Shaping a minibinder for a response regulator receiver protein

A protein surface that mixes oily side chains with charges and exposed backbone poses a chemical problem: a binder must displace water without leaving polar groups unpartnered. Here the surface belongs to a response regulator receiver protein from Sediminispirochaeta, and the binder is an 84-residue helical minibinder. All structures and binding outcomes below are computed predictions, not measurements.

Target sequence: MAQILIADDEIYVRDLIKRSLAHGPHSFFEASDGNETIRILEEYPVDLLIIDMVMPHKGGLETLMDLRLKNENLKVIAITGKISTDRDSMKGLARQFHIDAVFEKPFDIFEFTQSVESLLEK

Starting binder: SREIRRTFRKIARKLHKVNKLVRKLEKTPVKEQRELVKQLKRVAKKLRRIAKKTDDPKILKMVNAALAFIIMVLENVEAEQAQQ

Each trial alters the reference, meaning the best design so far, and carries forward only if it improves on it. Substituted residues belong to the binder, and the partners they touch belong to the target.

Trial 1 changes phenylalanine 8 to tyrosine and phenylalanine 69 to glycine. Phe8, in the first helix, rests on the target's Leu69; Phe69, in the third, meets Met53, Leu61, Ile83 and Leu93. The variant is predicted to be a far weaker binder. Tyr8 gains a hydrogen bond to Asp66, but glycine leaves the hydrophobic patch nearly bare, probably the greater effect.

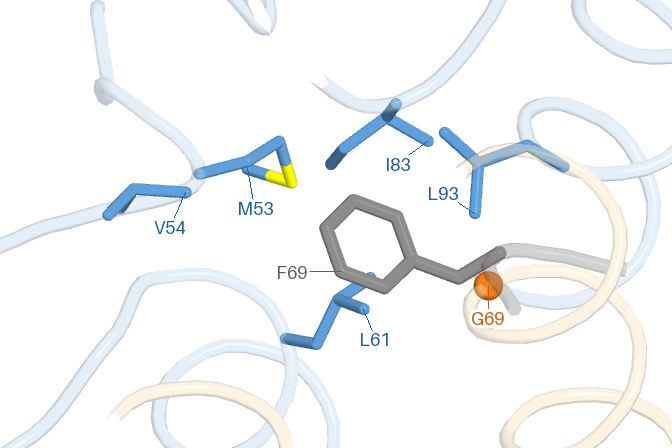
Phenylalanine 69 to glycine (old side chain gray, new residue orange), with target Met53, Leu61, Ile83 and Leu93 in blue. Here and below, any dashes link polar atoms that lie close in one sampled model; the text follows the consensus of the predictions, so the two can differ.

Trial 2 changes glutamate 26 to lysine and methionine 62 to aspartate. Glu26 touches the target's Lys82, and Met62 its Met65 and Phe97. The modelled grip worsens. Lys26 loses Lys82, while Asp62 trades Phe97 for a salt bridge with Arg68, which may not repay the lost nonpolar contact.

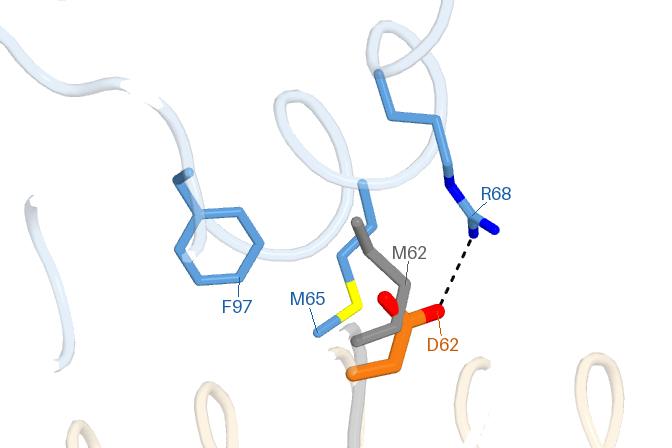
Methionine 62 to aspartate, beside target Met65, Arg68 and Phe97.

Trial 3 changes leucine 15 to arginine and valine 73 to arginine. Leu15 lies against the target's Leu61, Glu62 and Met65, and Val73 against Ile83. Together they greatly weaken the predicted interaction. The binder cannot be placed reliably, perhaps because these largely oily spots resist bulky charges.

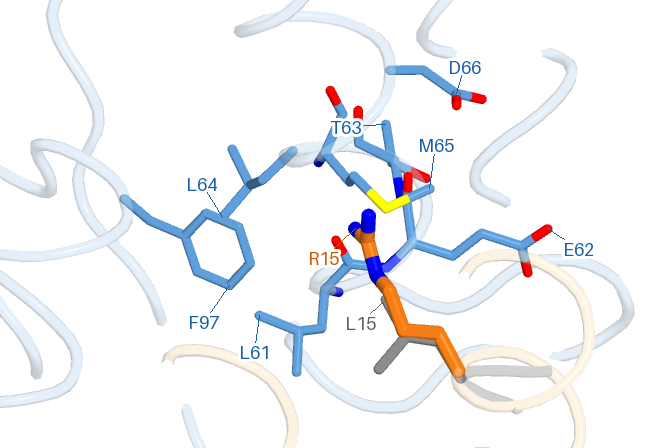
Leucine 15 to arginine, laid onto the reference pose near target Leu61, Glu62 and Met65.

Trial 4 changes leucine 15 to alanine and histidine 16 to arginine. Next to Leu15, His16 hydrogen-bonds to the target's Glu62 and His57 backbone. The variant is a better predicted binder and becomes the reference. Ala15 keeps leucine's partners with less bulk, and Arg16 forms a salt bridge with Glu62. Either an easier fit or the charge pairing could be responsible.

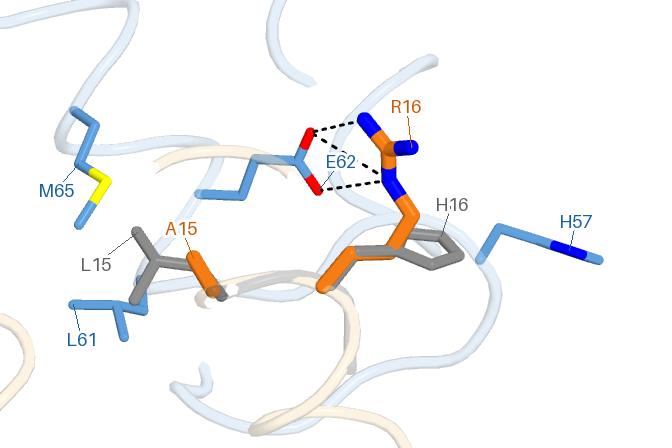
Leucine 15 to alanine and histidine 16 to arginine, with target His57, Leu61, Glu62 and Met65.

Trial 5 changes asparagine 19 to histidine and phenylalanine 69 to leucine. Asn19 hydrogen-bonds to the target's Met55 backbone; Phe69 covers Met53, Leu61 and Leu93. Predicted binding is far weaker. No dependable arrangement emerges, so contacts cannot show which substitution is at fault.

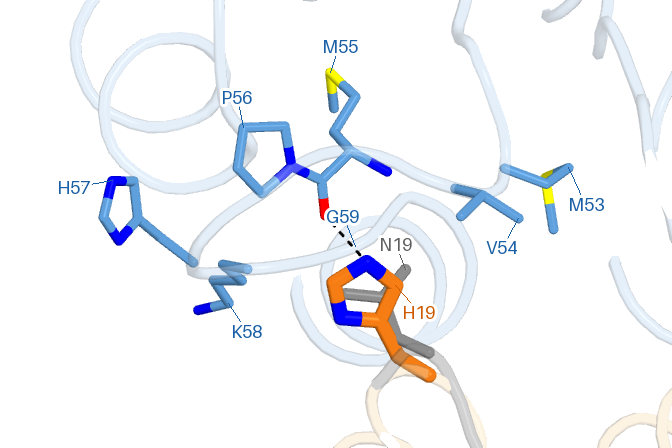
Asparagine 19 to histidine, by the target loop from Met53 to Gly59.

Trial 6 changes arginine 16 to asparagine, alanine 65 to phenylalanine, methionine 72 to leucine and asparagine 76 to glutamine. On the target, Arg16 pairs with Glu62, Ala65 touches Gln96 and Phe97, Met72 touches Ser89 and Met90, and Asn76 touches Ile83 and Ser84. The computed grip is about the same, so the reference stays. Phe65 reaches Leu61, Leu64 and Ile99, while Asn16 replaces the salt bridge with hydrogen bonds. Gains and losses may cancel.

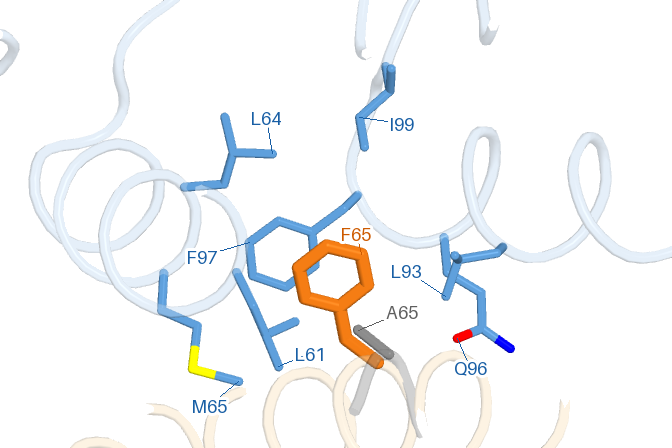
Alanine 65 to phenylalanine, among target Leu61, Leu64, Met65, Phe97 and Ile99.

Trial 7 changes glutamate 26 to leucine, lysine 61 to methionine, methionine 62 to valine and alanine 68 to proline. Glu26 now only grazes the target's Val54; Lys61 meets Gln96, Met62 meets Met65 and Phe97, and Ala68 meets Leu93. The set sharply weakens the modelled interaction. Val62 misses Phe97, and Pro68 scarcely reaches Leu93. Lacking a backbone amide hydrogen, proline may also distort the third helix.

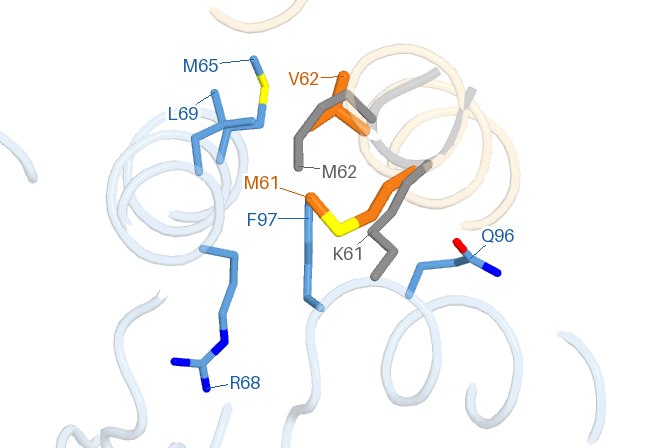
Methionine 62 to valine and lysine 61 to methionine, near target Met65, Leu69, Gln96 and Phe97.

Trial 8 changes alanine 12 to histidine, arginine 16 to methionine, glutamate 75 to isoleucine and glutamate 80 to leucine. Ala12 brushes the target's Glu62, Arg16 pairs with it, Glu75 hydrogen-bonds to Ser89, and Glu80 has no lasting partner. The variant is expected to be a much worse binder. His12 bonds to Asp66, but losing the salt bridge and the Ser89 bond plausibly costs more.

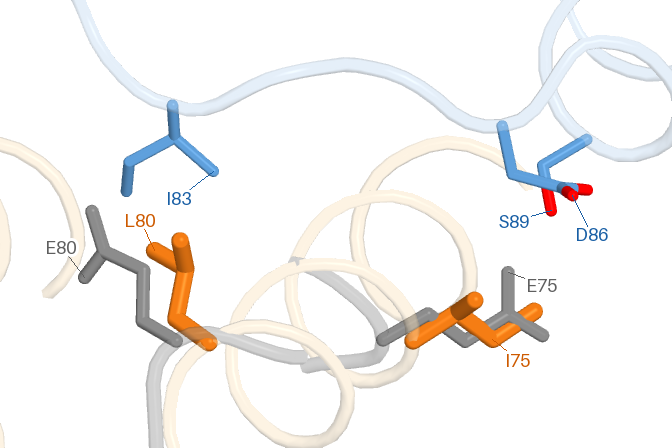
Glutamate 75 to isoleucine and glutamate 80 to leucine, with target Ile83, Asp86 and Ser89.

Trial 9 changes asparagine 19 to serine and methionine 62 to aspartate, at the contacts with the target's Met55 backbone and its Met65 and Phe97. The result is a far weaker predicted binder. Serine seems too short to keep the backbone bond, and Asp62 again pairs with Arg68 at the expense of hydrophobic contact.

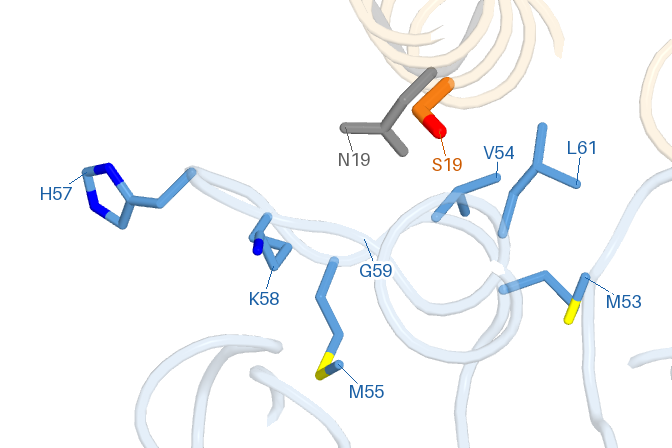
Asparagine 19 to serine, near target Met53, Val54, Met55 and Gly59.

Trial 10 changes lysine 61 to tyrosine, asparagine 64 to leucine, methionine 72 to serine and glutamate 80 to isoleucine. Lys61 and Asn64 touch the target's Gln96, Met72 lies on Ser89 and Met90, and Glu80 is free. The binder is predicted to grip less well. Tyr61 only skims Gln96, and Ser72 meets Thr85 instead of Met90, suggesting a cost in lost packing.

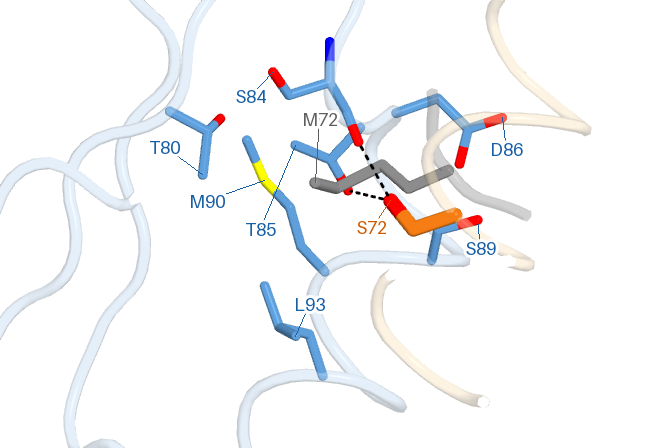
Methionine 72 to serine, with target Thr85, Ser89 and Met90.

Trial 11 changes alanine 12 to arginine, alanine 15 to phenylalanine, methionine 72 to leucine and glutamate 80 to phenylalanine. Both alanines sit by the target's Glu62, Met72 by Ser89 and Met90, and Glu80 out of contact. The combination weakens the predicted interaction. Yet Arg12 forms salt bridges with Glu62 and Asp66, Phe15 adds Phe97, and Leu72 adds Ile83. The contacts do not explain the decline.

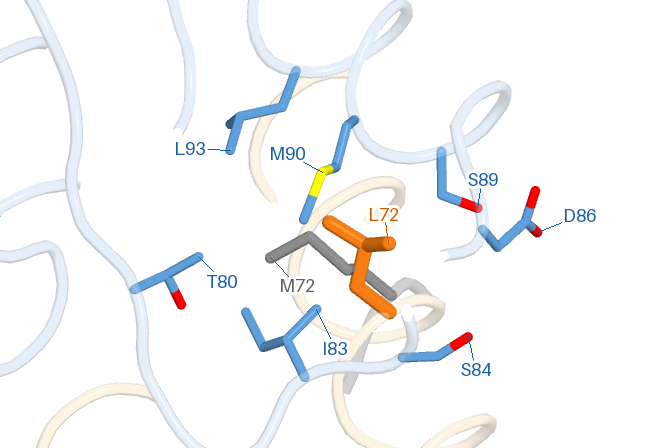
Methionine 72 to leucine, with target Ile83, Ser89 and Met90.

Trial 12 changes arginine 16 to alanine, alanine 68 to histidine, phenylalanine 69 to leucine and glutamate 75 to glutamine. Arg16 pairs with the target's Glu62, Ala68 and Phe69 share Leu93, and Glu75 bonds to Ser89. The variant is computed to be a far worse binder. His68 keeps Leu93 and Gln75 keeps Ser89, so the likelier causes are the missing salt bridge and leucine's failure to reach Met53 and Leu93.

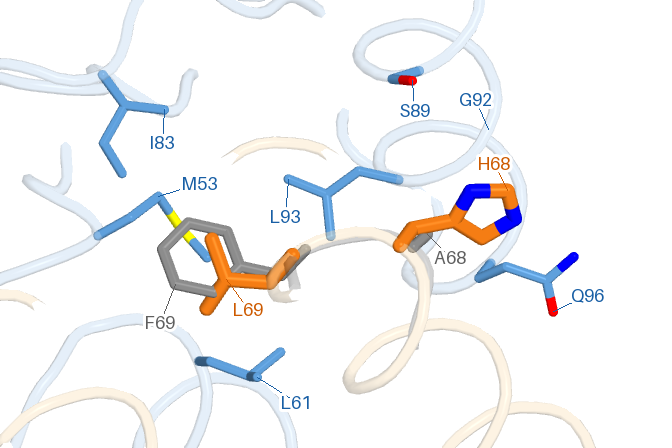
Phenylalanine 69 to leucine and alanine 68 to histidine, near target Met53, Leu61, Gly92 and Leu93.

Trial 13 changes lysine 58 to tryptophan, lysine 61 to leucine, asparagine 64 to serine and methionine 72 to isoleucine. Lys58 grazes the target's Leu69, Lys61 and Asn64 meet Gln96, and Met72 meets Ser89 and Met90. Modelled binding is much weaker. Ser64 largely leaves Gln96 and the binder's Ala68 loses Leu93, though Ile72 keeps methionine's partners. These modest shifts hardly account for so large a drop.

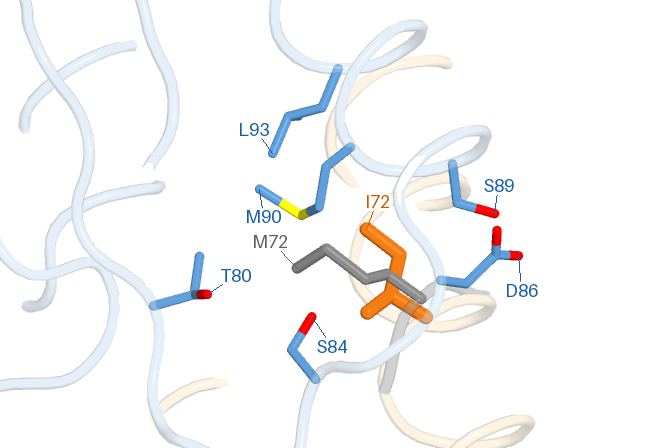
Methionine 72 to isoleucine, with target Ser84, Ser89 and Met90.

Trial 14 changes isoleucine 11 to proline and phenylalanine 69 to tyrosine. Ile11 rests on the target's Met65, and Phe69 on Met53, Leu61 and Leu93. The predicted grip loosens. Pro11 still touches Met65 but may strain its helix, while Tyr69 loses Leu61 and brings a hydroxyl into oily surroundings.

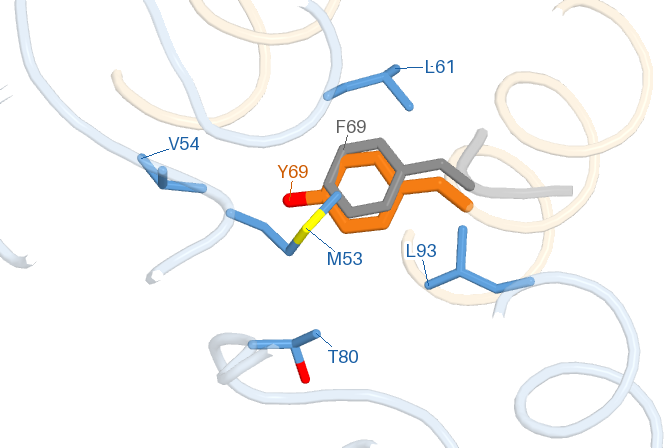
Phenylalanine 69 to tyrosine, among target Met53, Leu61 and Leu93.

Trial 15 changes lysine 61 to methionine, alanine 68 to serine, isoleucine 71 to glutamine and alanine 79 to glutamate. Lys61 touches the target's Gln96, Ala68 touches Leu93, Ile71 brushes Ser89, and Ala79 has no regular partner. The set strengthens the predicted interaction and joins the reference. The first three positions keep their contacts, while Glu79 and the binder's Glu75 hydrogen-bond to Ser84. A better hold on that target loop may explain the gain.

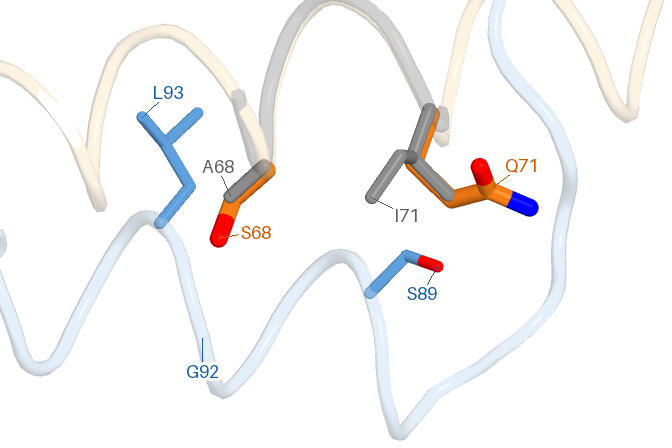
Alanine 68 to serine and isoleucine 71 to glutamine, beside target Ser89, Gly92 and Leu93.

Trial 16 changes arginine 16 to lysine and asparagine 19 to glutamate, whose target partners are Glu62 and the Met55 backbone. The variant is a far worse predicted binder. Lys16 preserves the salt bridge. Glu19 finds other backbone bonds but abandons Met55 and sits close to Glu62, so repulsion between the acids is a likely cost.

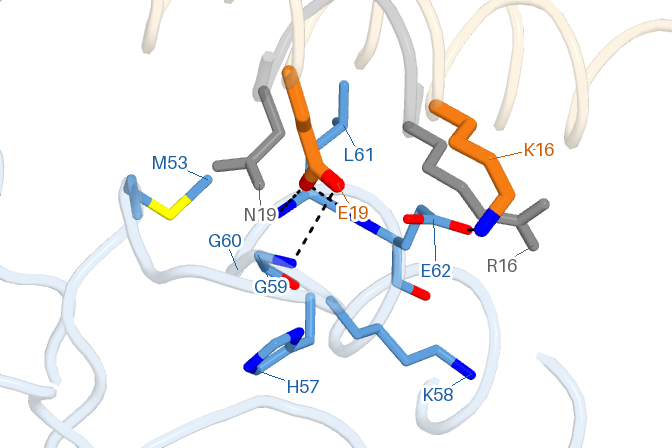
Asparagine 19 to glutamate and arginine 16 to lysine, near target Gly59, Leu61 and Glu62.

Trial 17 changes isoleucine 4 to valine, alanine 12 to lysine, serine 68 to tyrosine and asparagine 76 to serine. Ile4 has no stable contact, Ala12 grazes the target's Glu62, Ser68 touches Leu93, and Asn76 touches Lys82 and Ile83. The binder is predicted to grip better, and all four are kept. Lys12 forms a salt bridge with Asp66, Tyr68 spreads over Ser89, Gly92, Leu93 and Gln96, and Ser76 retains Ile83. The target's glycine probably leaves room for a flat ring, though no substitution can be credited alone.

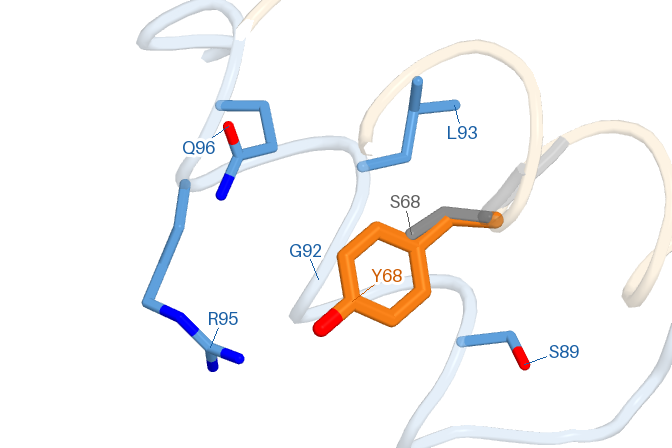
Serine 68 to tyrosine, against target Ser89, Gly92, Leu93 and Gln96.

The best design combines trials 4, 15 and 17 and is predicted to bind far better than the start. It carries Val4, Lys12, Ala15, Arg16, Met61, Tyr68, Gln71, Ser76 and Glu79.

Final binder: SREVRRTFRKIKRKARKVNKLVRKLEKTPVKEQRELVKQLKRVAKKLRRIAKKTDDPKILMMVNAALYFIQMVLESVEEEQAQQ

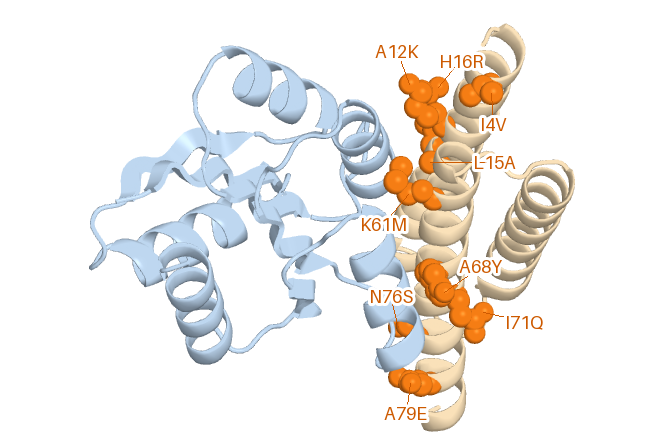
The final complex, with the target pale blue, the binder pale orange and side chains that differ from the start as orange spheres.

For this target, the predictions favor a hydrophobic center with well-matched polar edges. On the binder's third helix, that means phenylalanine at 69 against the target's Met53 and Leu61, flexible methionines at 62 and 72 against Met65 and Met90, a flat ring at 68 over Gly92, and a hydrogen-bond acceptor at 79 near Ser84 and Thr85. On the first helix, they favor a small residue at 15, positive side chains at 12 and 16 facing the target's Asp66 and Glu62, and asparagine at 19 for the Met55 backbone.

Because substitutions come in groups, these preferences remain inferences. The predictions argue against replacing the binder's Phe69 or Asn19, putting proline in either contact helix, or placing charges at positions 15, 62 and 73, which face mostly oily parts of the target.